A binder for this site on a bacterial histidine kinase faced a problem of mixed chemistry. The surface ran across helices, strands and a loop, and it placed leucines, phenylalanines and a tryptophan beside lysines, glutamates and an arginine. Nonpolar groups gain from being covered, whereas charged groups are costly to take out of water unless they find a partner, and one small protein had to accommodate both.

The target sequence: MMPRPQTQPTSSSASDRPRRRVGIAPQDAHVLVVEDNLNNFLLITRLLAYLGVKQCEWKASGWQVLEFADAMPQVDLILMDIHIPDEDGYQALARLRAEPRFQDTLIVAVTAEATEDNLQRARRAGFDGFIGKPIDPDRFPDQIRRILRGEEIWELG

The starting design, a minibinder of 64 residues: PSEEELERLIREEKAEIERLRFLLFSHAGELSDEEYEATVYAFVRHTKRWDAYVLELRRARRAR

This is the structural model for those sequences.
């Protein structure tokens, strides 16, 4: 008789809200790097600069990462080493995710213990991505560009 | 240091961090490899100072 609007029942396992911003250009992105090794940070800085990132902050410790991030005007991407002294990167992630302000922030694990088990743990904990160390200079800029575009990067190395 | 002195130190460190960030991310090609590395270390050093002053100011305000 007449067409009707199609409605589809929502499955209990599906979320209709994206967790992160999509289409962030590197020059507009505000990146926080949580890394206690200065040589790793030096490499990350060069690669982010090459990609065109203009706004990058650094913290050596995850203990106060929430308070530090909250003081920044904007945080689009956090690159977090899970294994930093005196902190548990999973606890830092949980604190960040409990805050409405950071629920859409991209939080990507960067870790030397890049095993399949650790990758799956990071996925279950709510990281948005996973990059194994050592940082590969030929891959890392593209990995970050794709993350900022909304692609999932889950790579052991 | 008083709260006023901490506020001043925080502003001074932020200004230096901003200058260093501009060098690292907007003018990297104008630095030798050695200068770039030294600039990264300075950026880290001033960020640590800034973070410590901010934490100290928060502690002073809570103690009132």

None of these binders was made or assayed, so every structure and outcome below was computed, not measured. A script chose the mutations, and each variant was built on the running best and compared with it. At the start, the binder's first helix lay against the target stretch from Thr45 to Glu57, while its second ran from target Arg46 and Leu42, past Trp58, to Phe68 and Ala71.

The first mutation was Y36E. Binder Tyr36, on the second helix, had rested against target Leu42, Thr45 and Arg46. The Y36E variant was dropped, as it was predicted to bind the target far worse. It could not be placed on the target reliably, so its contacts were unknown. Glutamate might seem a natural partner for target Arg46, but the tyrosine ring had probably been covering nonpolar surface that a small, charged group could not.

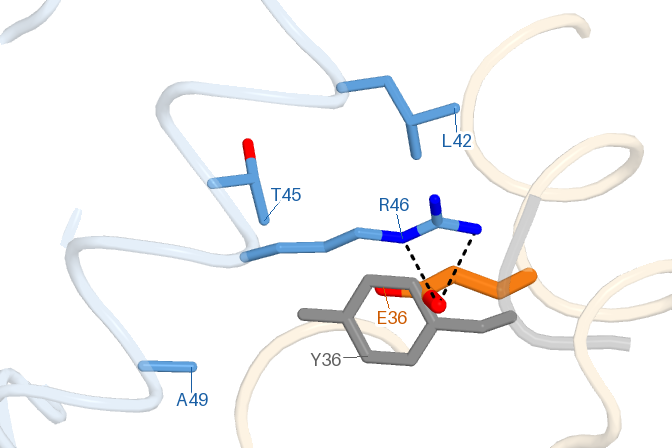
Y36E beside target Leu42, Thr45, Arg46 and Ala49, with the old side chain in gray, the new one in orange and the target's residues in blue. In every panel, a dashed line is a polar contact in that particular model; the description keeps to bonds found in a majority of the models.

Y36Q+E37D+R58I changed the same tyrosine along with binder Glu37, which had leaned on target Leu42, and binder Arg58, which had only grazed target Glu67. Against the target, this variant was predicted to perform far worse than the running best. No trustworthy arrangement of the complex emerged. Loss of the ring was again a reasonable suspect, although its effect could not be separated from those of the other two mutations.

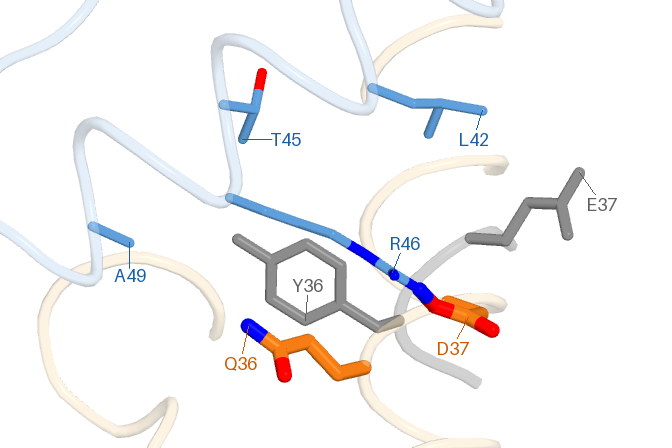
Y36Q and E37D near target Leu42, Thr45, Arg46 and Ala49.

F25W enlarged a ring on the first helix. Binder Phe25 had nestled among target Thr45, Ala49, Val53, Lys54 and Cys56, and had also made a backbone hydrogen bond with Lys54. In short, F25W likely meant much worse binding. The variant had no dependable position on the target. The recess where helix, loop and strand met may have had room for a phenyl ring but not for the larger indole.

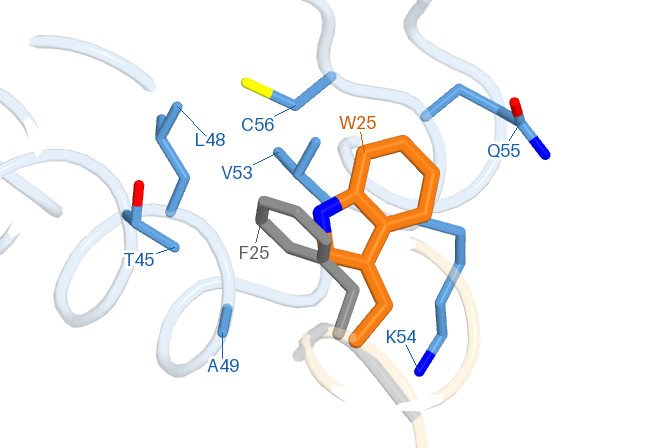
F25W, laid onto the earlier design's pose, among target Thr45, Leu48, Ala49, Val53 and Cys56.

F25V+E37I+F43L put a smaller residue in that recess. It also replaced binder Glu37, the neighbor of target Leu42, and binder Phe43, which had lain against target Phe41. With these mutations in place, the binder was expected to bind the target far worse. Its placement was too uncertain to read contacts from. Two aromatic rings had gone at once, and either loss, or the new isoleucine, could have contributed.

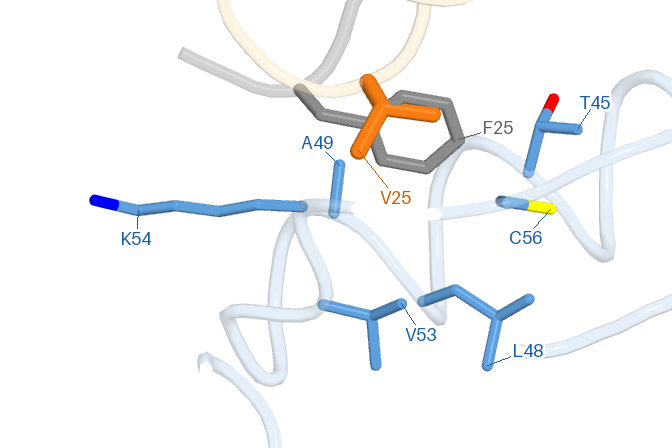
F25V surrounded by target Thr45, Leu48, Ala49, Val53, Lys54 and Cys56.

F25V then came alone, removing only the ring that had reached from target Thr45 and Ala49 across to Cys56. Once F25V was made, the binder was predicted to grip the target far more loosely than the running best did. Again there was no credible bound structure. This mutation was therefore enough by itself for a large predicted loss. Valine is nonpolar, but it is short and branches near the backbone, so it probably left much of the recess empty.

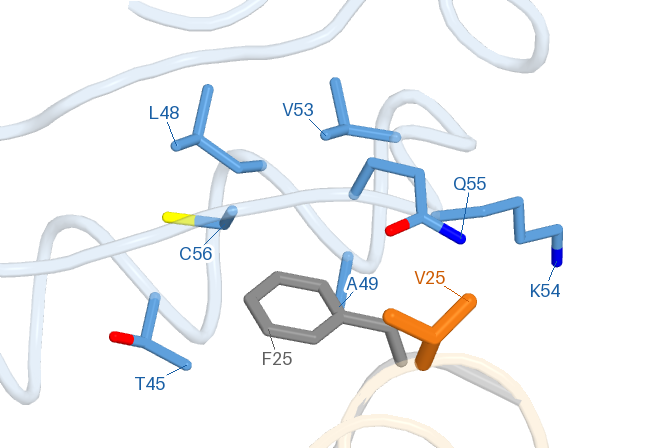
F25V, superimposed on the earlier design's pose, with target Thr45, Leu48, Ala49 and Val53 through Cys56.

F25S exchanged the same ring, with its contacts on the target's helix, loop and strand, for a small hydroxyl-bearing side chain. Grafting F25S onto the running best greatly loosened its predicted grip on the target. Where the variant would sit remained unresolved. Serine offered neither bulk nor much nonpolar surface, and together with tryptophan and valine it suggested a site selective for the size and shape of phenylalanine.

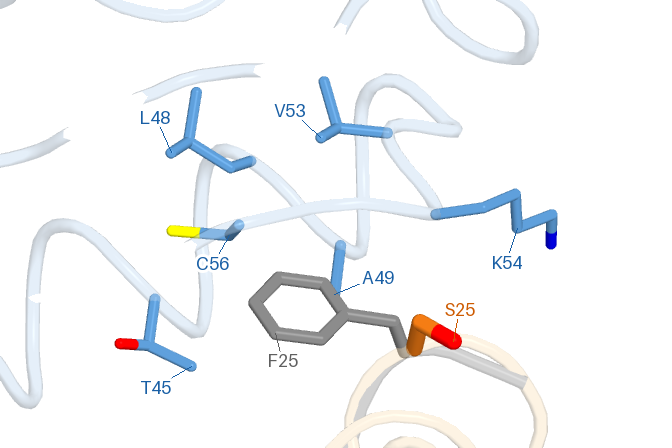
F25S, laid onto the earlier design's pose, near target Thr45, Leu48, Ala49, Val53, Lys54 and Cys56.

L24V shortened the neighboring binder residue, Leu24, which had pressed against target Thr45. The L24V variant was set aside, with worse predicted binding. Val24 only brushed target Thr45 and Ala49. Elsewhere, binder Phe25 lost its backbone hydrogen bond with target Lys54, and binder Tyr36 lost its contact with target Thr45. Valine's shorter reach and poorer fit to a helix may have shifted the way the binder sat, disturbing residues that had not been mutated.

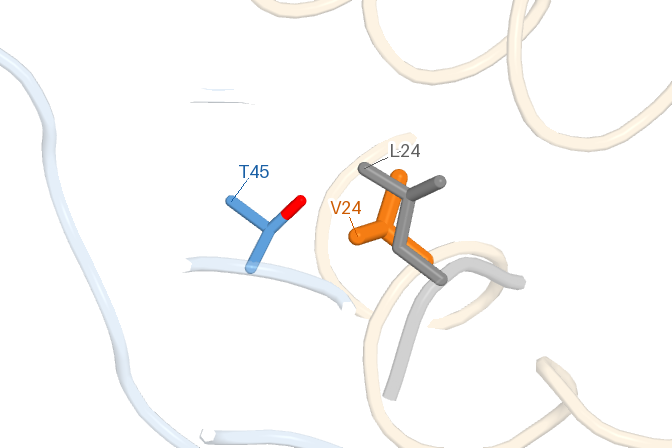
L24V next to target Thr45.

D33R+Y36R+D51E altered both ends of the second helix's contact surface. Binder Asp33 had held target Arg46 through a salt bridge and a backbone hydrogen bond, binder Tyr36 had covered target Leu42, Thr45 and Arg46, and binder Asp51 had formed a salt bridge with target Lys59. The variant's computed performance against the target was far below that of the running best. No reliable complex was obtained. Two new arginines near target Arg46 could have repelled it, but no single mutation could be assigned the blame.

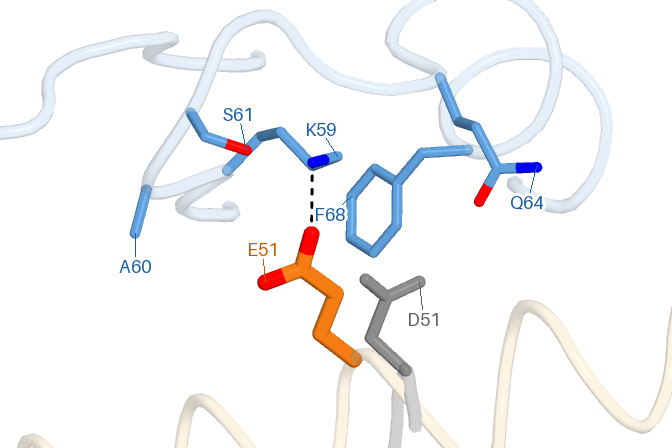
D51E with target Lys59, Ala60, Ser61, Gln64 and Phe68.

F25M+S26N+V44A replaced the ring in the recess with a flexible chain. It also changed binder Ser26, in glancing contact with target Lys54, and binder Val44, which had sat among target Leu38, Phe41 and Trp58. Put briefly, the prediction was much worse binding. The new contacts could not be established. Methionine lacks a flat face and alanine is smaller than valine, so packing may have suffered on both binder helices.

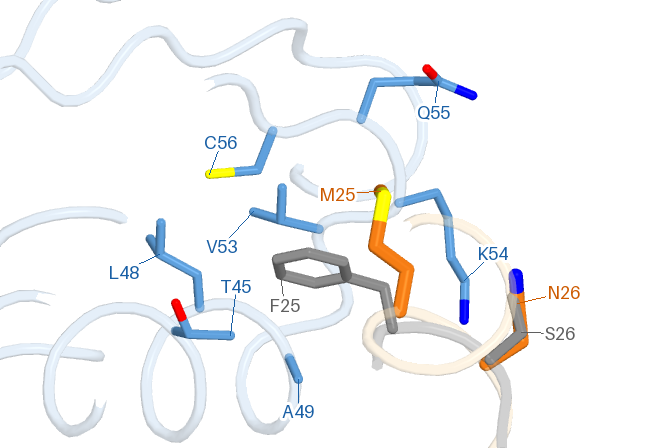
F25M and S26N, superimposed on the earlier design's pose, with target Thr45, Leu48, Ala49 and Val53 through Cys56.

Y41F+R49A+D51N removed a hydroxyl and two charges from the second helix. Binder Tyr41 had rested on target Leu38, binder Arg49 had made no lasting contact with the target, and binder Asp51 had paired with target Lys59. With these mutations in place, the binder was predicted to bind the target better, and it replaced the starting design as the running best.

Binder Phe41 only skimmed target Leu38 and Asn39, and binder Ala49 had no steady partner. Binder Asn51 exchanged the salt bridge for packing against target Ala60 and Trp63, with hydrogen bonds to Trp63 and the backbone of Ser61. Binder Val54 also reached target Trp63, while binder Leu24 stopped packing against target Thr45. A neutral amide is cheaper to bury than a carboxylate and can donate hydrogen bonds, which may have suited this patch, but the gain belonged to the three mutations together.

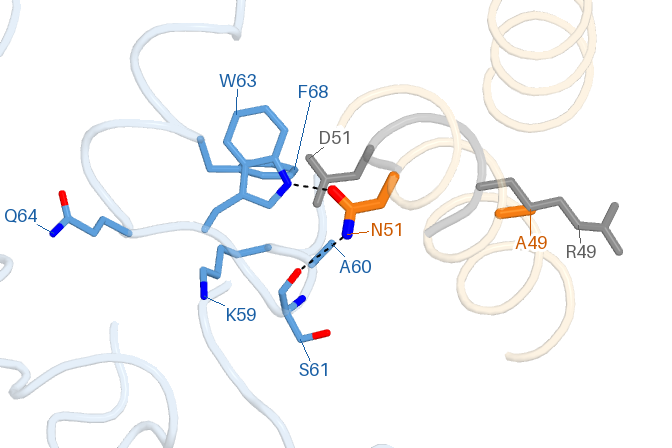
D51N and R49A, shown with target Lys59, Ala60, Ser61, Trp63, Gln64 and Phe68.

Y36S was made on this new background, where binder Tyr36 still lay across target Leu42, Thr45 and Arg46. Once it carried Y36S, the binder was expected to hold the target far more loosely than the running best did. Ser36 kept only a faint contact with target Arg46, and binder Asp33 lost its salt bridge to that arginine. A new salt bridge between binder Arg58 and target Glu67 did not compensate. A hydroxyl without the ring was apparently not enough, perhaps partly because the ring had helped to position target Arg46.

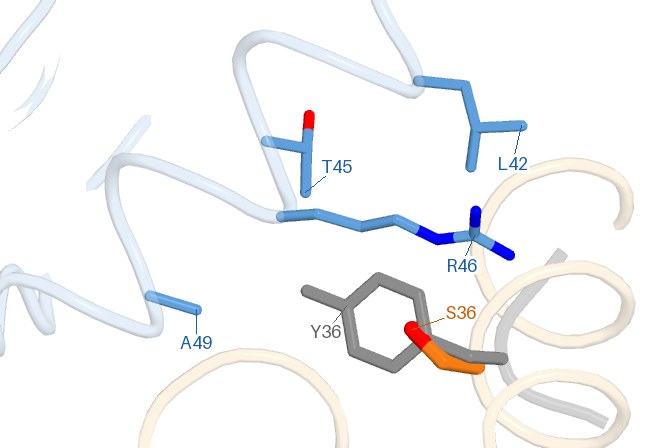
Y36S beside target Leu42, Thr45, Arg46 and Ala49.

Y36F removed only the hydroxyl from the tyrosine that covered those same three target residues. Grafting Y36F onto the running best improved its modelled grip on the target, and the mutation was carried forward. Phe36 retained the contacts with target Leu42, Thr45 and Arg46, and binder Phe41 now settled against target Leu38. Binder Asn51 lost its packing with target Ala60 and its hydrogen bonds to Ser61 and Trp63, so these seemed dispensable. The ring appeared to be the useful part of binder residue 36, and the hydroxyl may have been costly to withdraw from water.

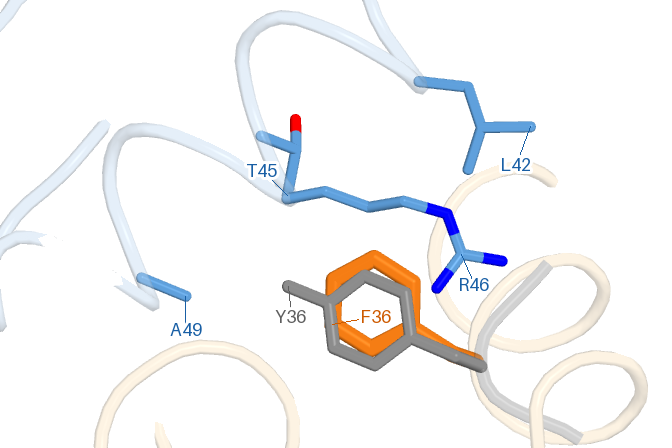
Y36F beside target Leu42, Thr45, Arg46 and Ala49.

R21E reversed a charge on the first helix. Binder Arg21 had lain along target Gln55 and formed a salt bridge with target Glu57. The R21E variant was discarded, its predicted binding being far worse. It could not be positioned with any certainty. The likely reason was electrostatic, since an attraction to target Glu57 would have become a repulsion between two carboxylates.

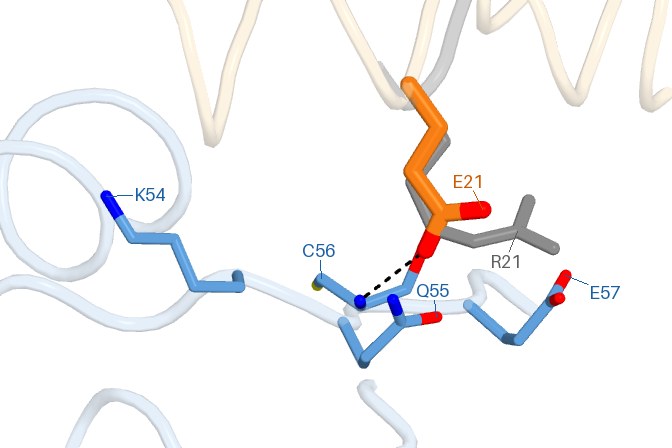
R21E near target Lys54, Gln55, Cys56 and Glu57.

E18D shortened binder Glu18, a first-helix residue with no persistent target contact, while preserving its charge. Against the target, the E18D variant was predicted to perform better than the running best, and it took over that role. Asp18 made no persistent contact either, so the contacts did not explain the gain.

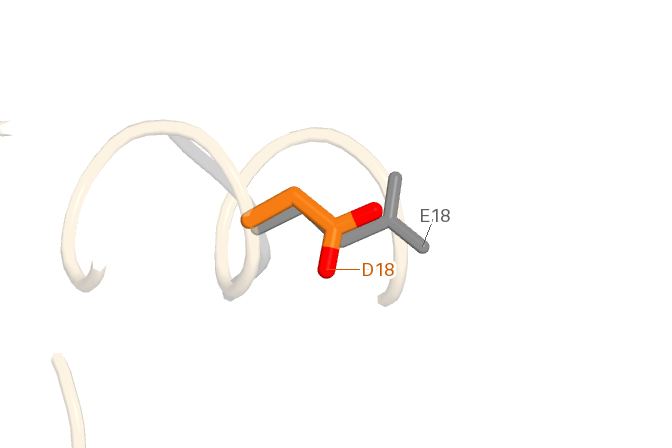
E18D, with no target residue close enough to be drawn.

F25M+F36Y+F41R changed three binder phenylalanines. Phe25 had filled its recess, where it now also touched target Leu48; Phe36 had covered target Leu42, Thr45 and Arg46; and binder Phe41 had rested on target Leu38. In short, much worse binding was likely. Met25 kept most of the old contacts but lost target Thr45 and the backbone hydrogen bond with target Lys54. Binder Tyr36 and Arg41 touched the same residues as their predecessors, and binder Val40 parted from target Thr45. Binder Asn51 regained its contacts with target Ala60, Ser61 and Trp63, to no avail. Poorer packing around target Thr45 was a plausible cause, although the restored hydroxyl and a charge beside target Leu38 could also have mattered.

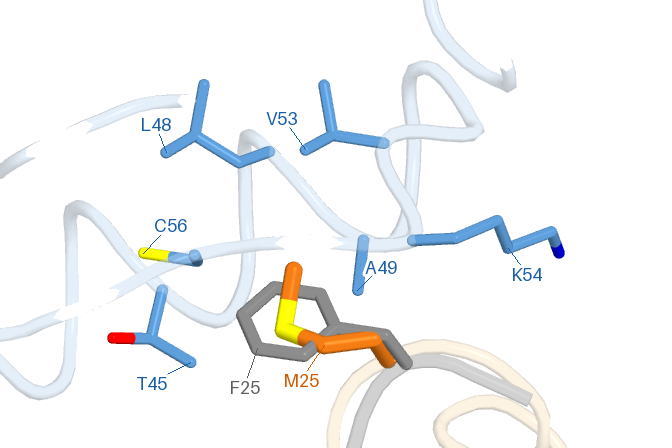
F25M among target Thr45, Leu48, Ala49, Val53, Lys54 and Cys56.

N51E placed an acid where binder Asn51, in the running best, had made a hydrogen bond to target Lys59 and leaned against target Phe68. With N51E in place, the binder was expected to bind the target worse, and asparagine stayed. Glu51 formed a salt bridge with target Lys59 and still touched Phe68. The ion pair may not have repaid the cost of confining a longer, charged side chain beside an aromatic ring.

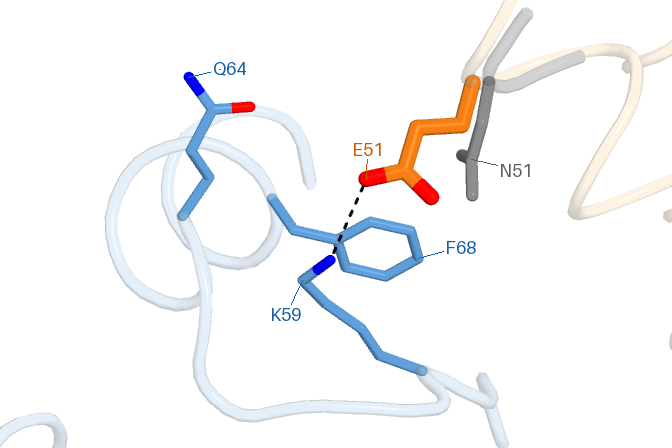
N51E with target Lys59, Gln64 and Phe68.

The overall best design thus carried E18D+Y36F+Y41F+R49A+D51N. It was predicted to bind far better than the starting design, and its interface was modelled with confidence.

Its sequence: PSEEELERLIREEKAEIDRLRFLLFSHAGELSDEEFEATVFAFVRHTKAWNAYVLELRRARRAR

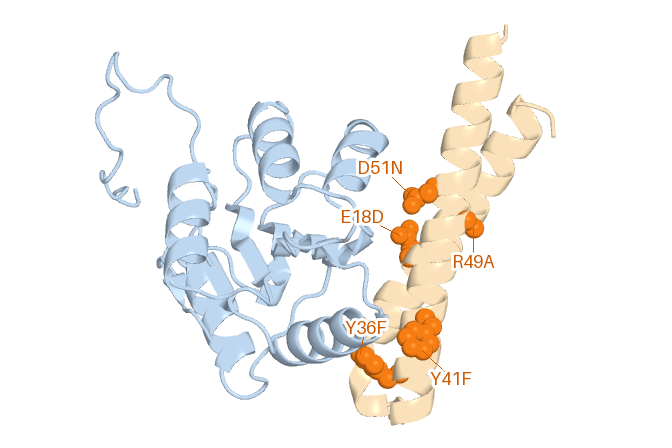
The whole final complex, with the target in pale blue, the binder in pale orange and the side chains that differ from the start as orange spheres.

Taken together, the predictions favored a binder anchored by two phenylalanines. Phe25 filled the recess between target Thr45 and Cys56, and every variant with a larger, smaller or more flexible residue there fared far worse. Phe36 covered target Leu42, Thr45 and Arg46, where tyrosine served less well and every variant without a ring did poorly. Binder Arg21 supplied a positive charge opposite target Glu57, and binder Asp33 a negative one opposite target Arg46, though Asp33 was never mutated alone. Leucine was preferred to valine at binder position 24.

Along the second helix, the favored design laid binder Val40, Phe41, Phe43 and Val44 over the nonpolar patch around target Leu38, Phe41 and Trp58, and binder Trp50, Val54 and Leu55 against target Phe68, although none of these was varied by itself. Neutral asparagine was preferred to glutamate at binder position 51, and aspartate to glutamate at position 18, the latter for no visible reason. The predictions argued against resizing the ring at binder position 25, removing the ring at 36, facing a target charge with a like charge, and assuming that an added salt bridge must strengthen binding.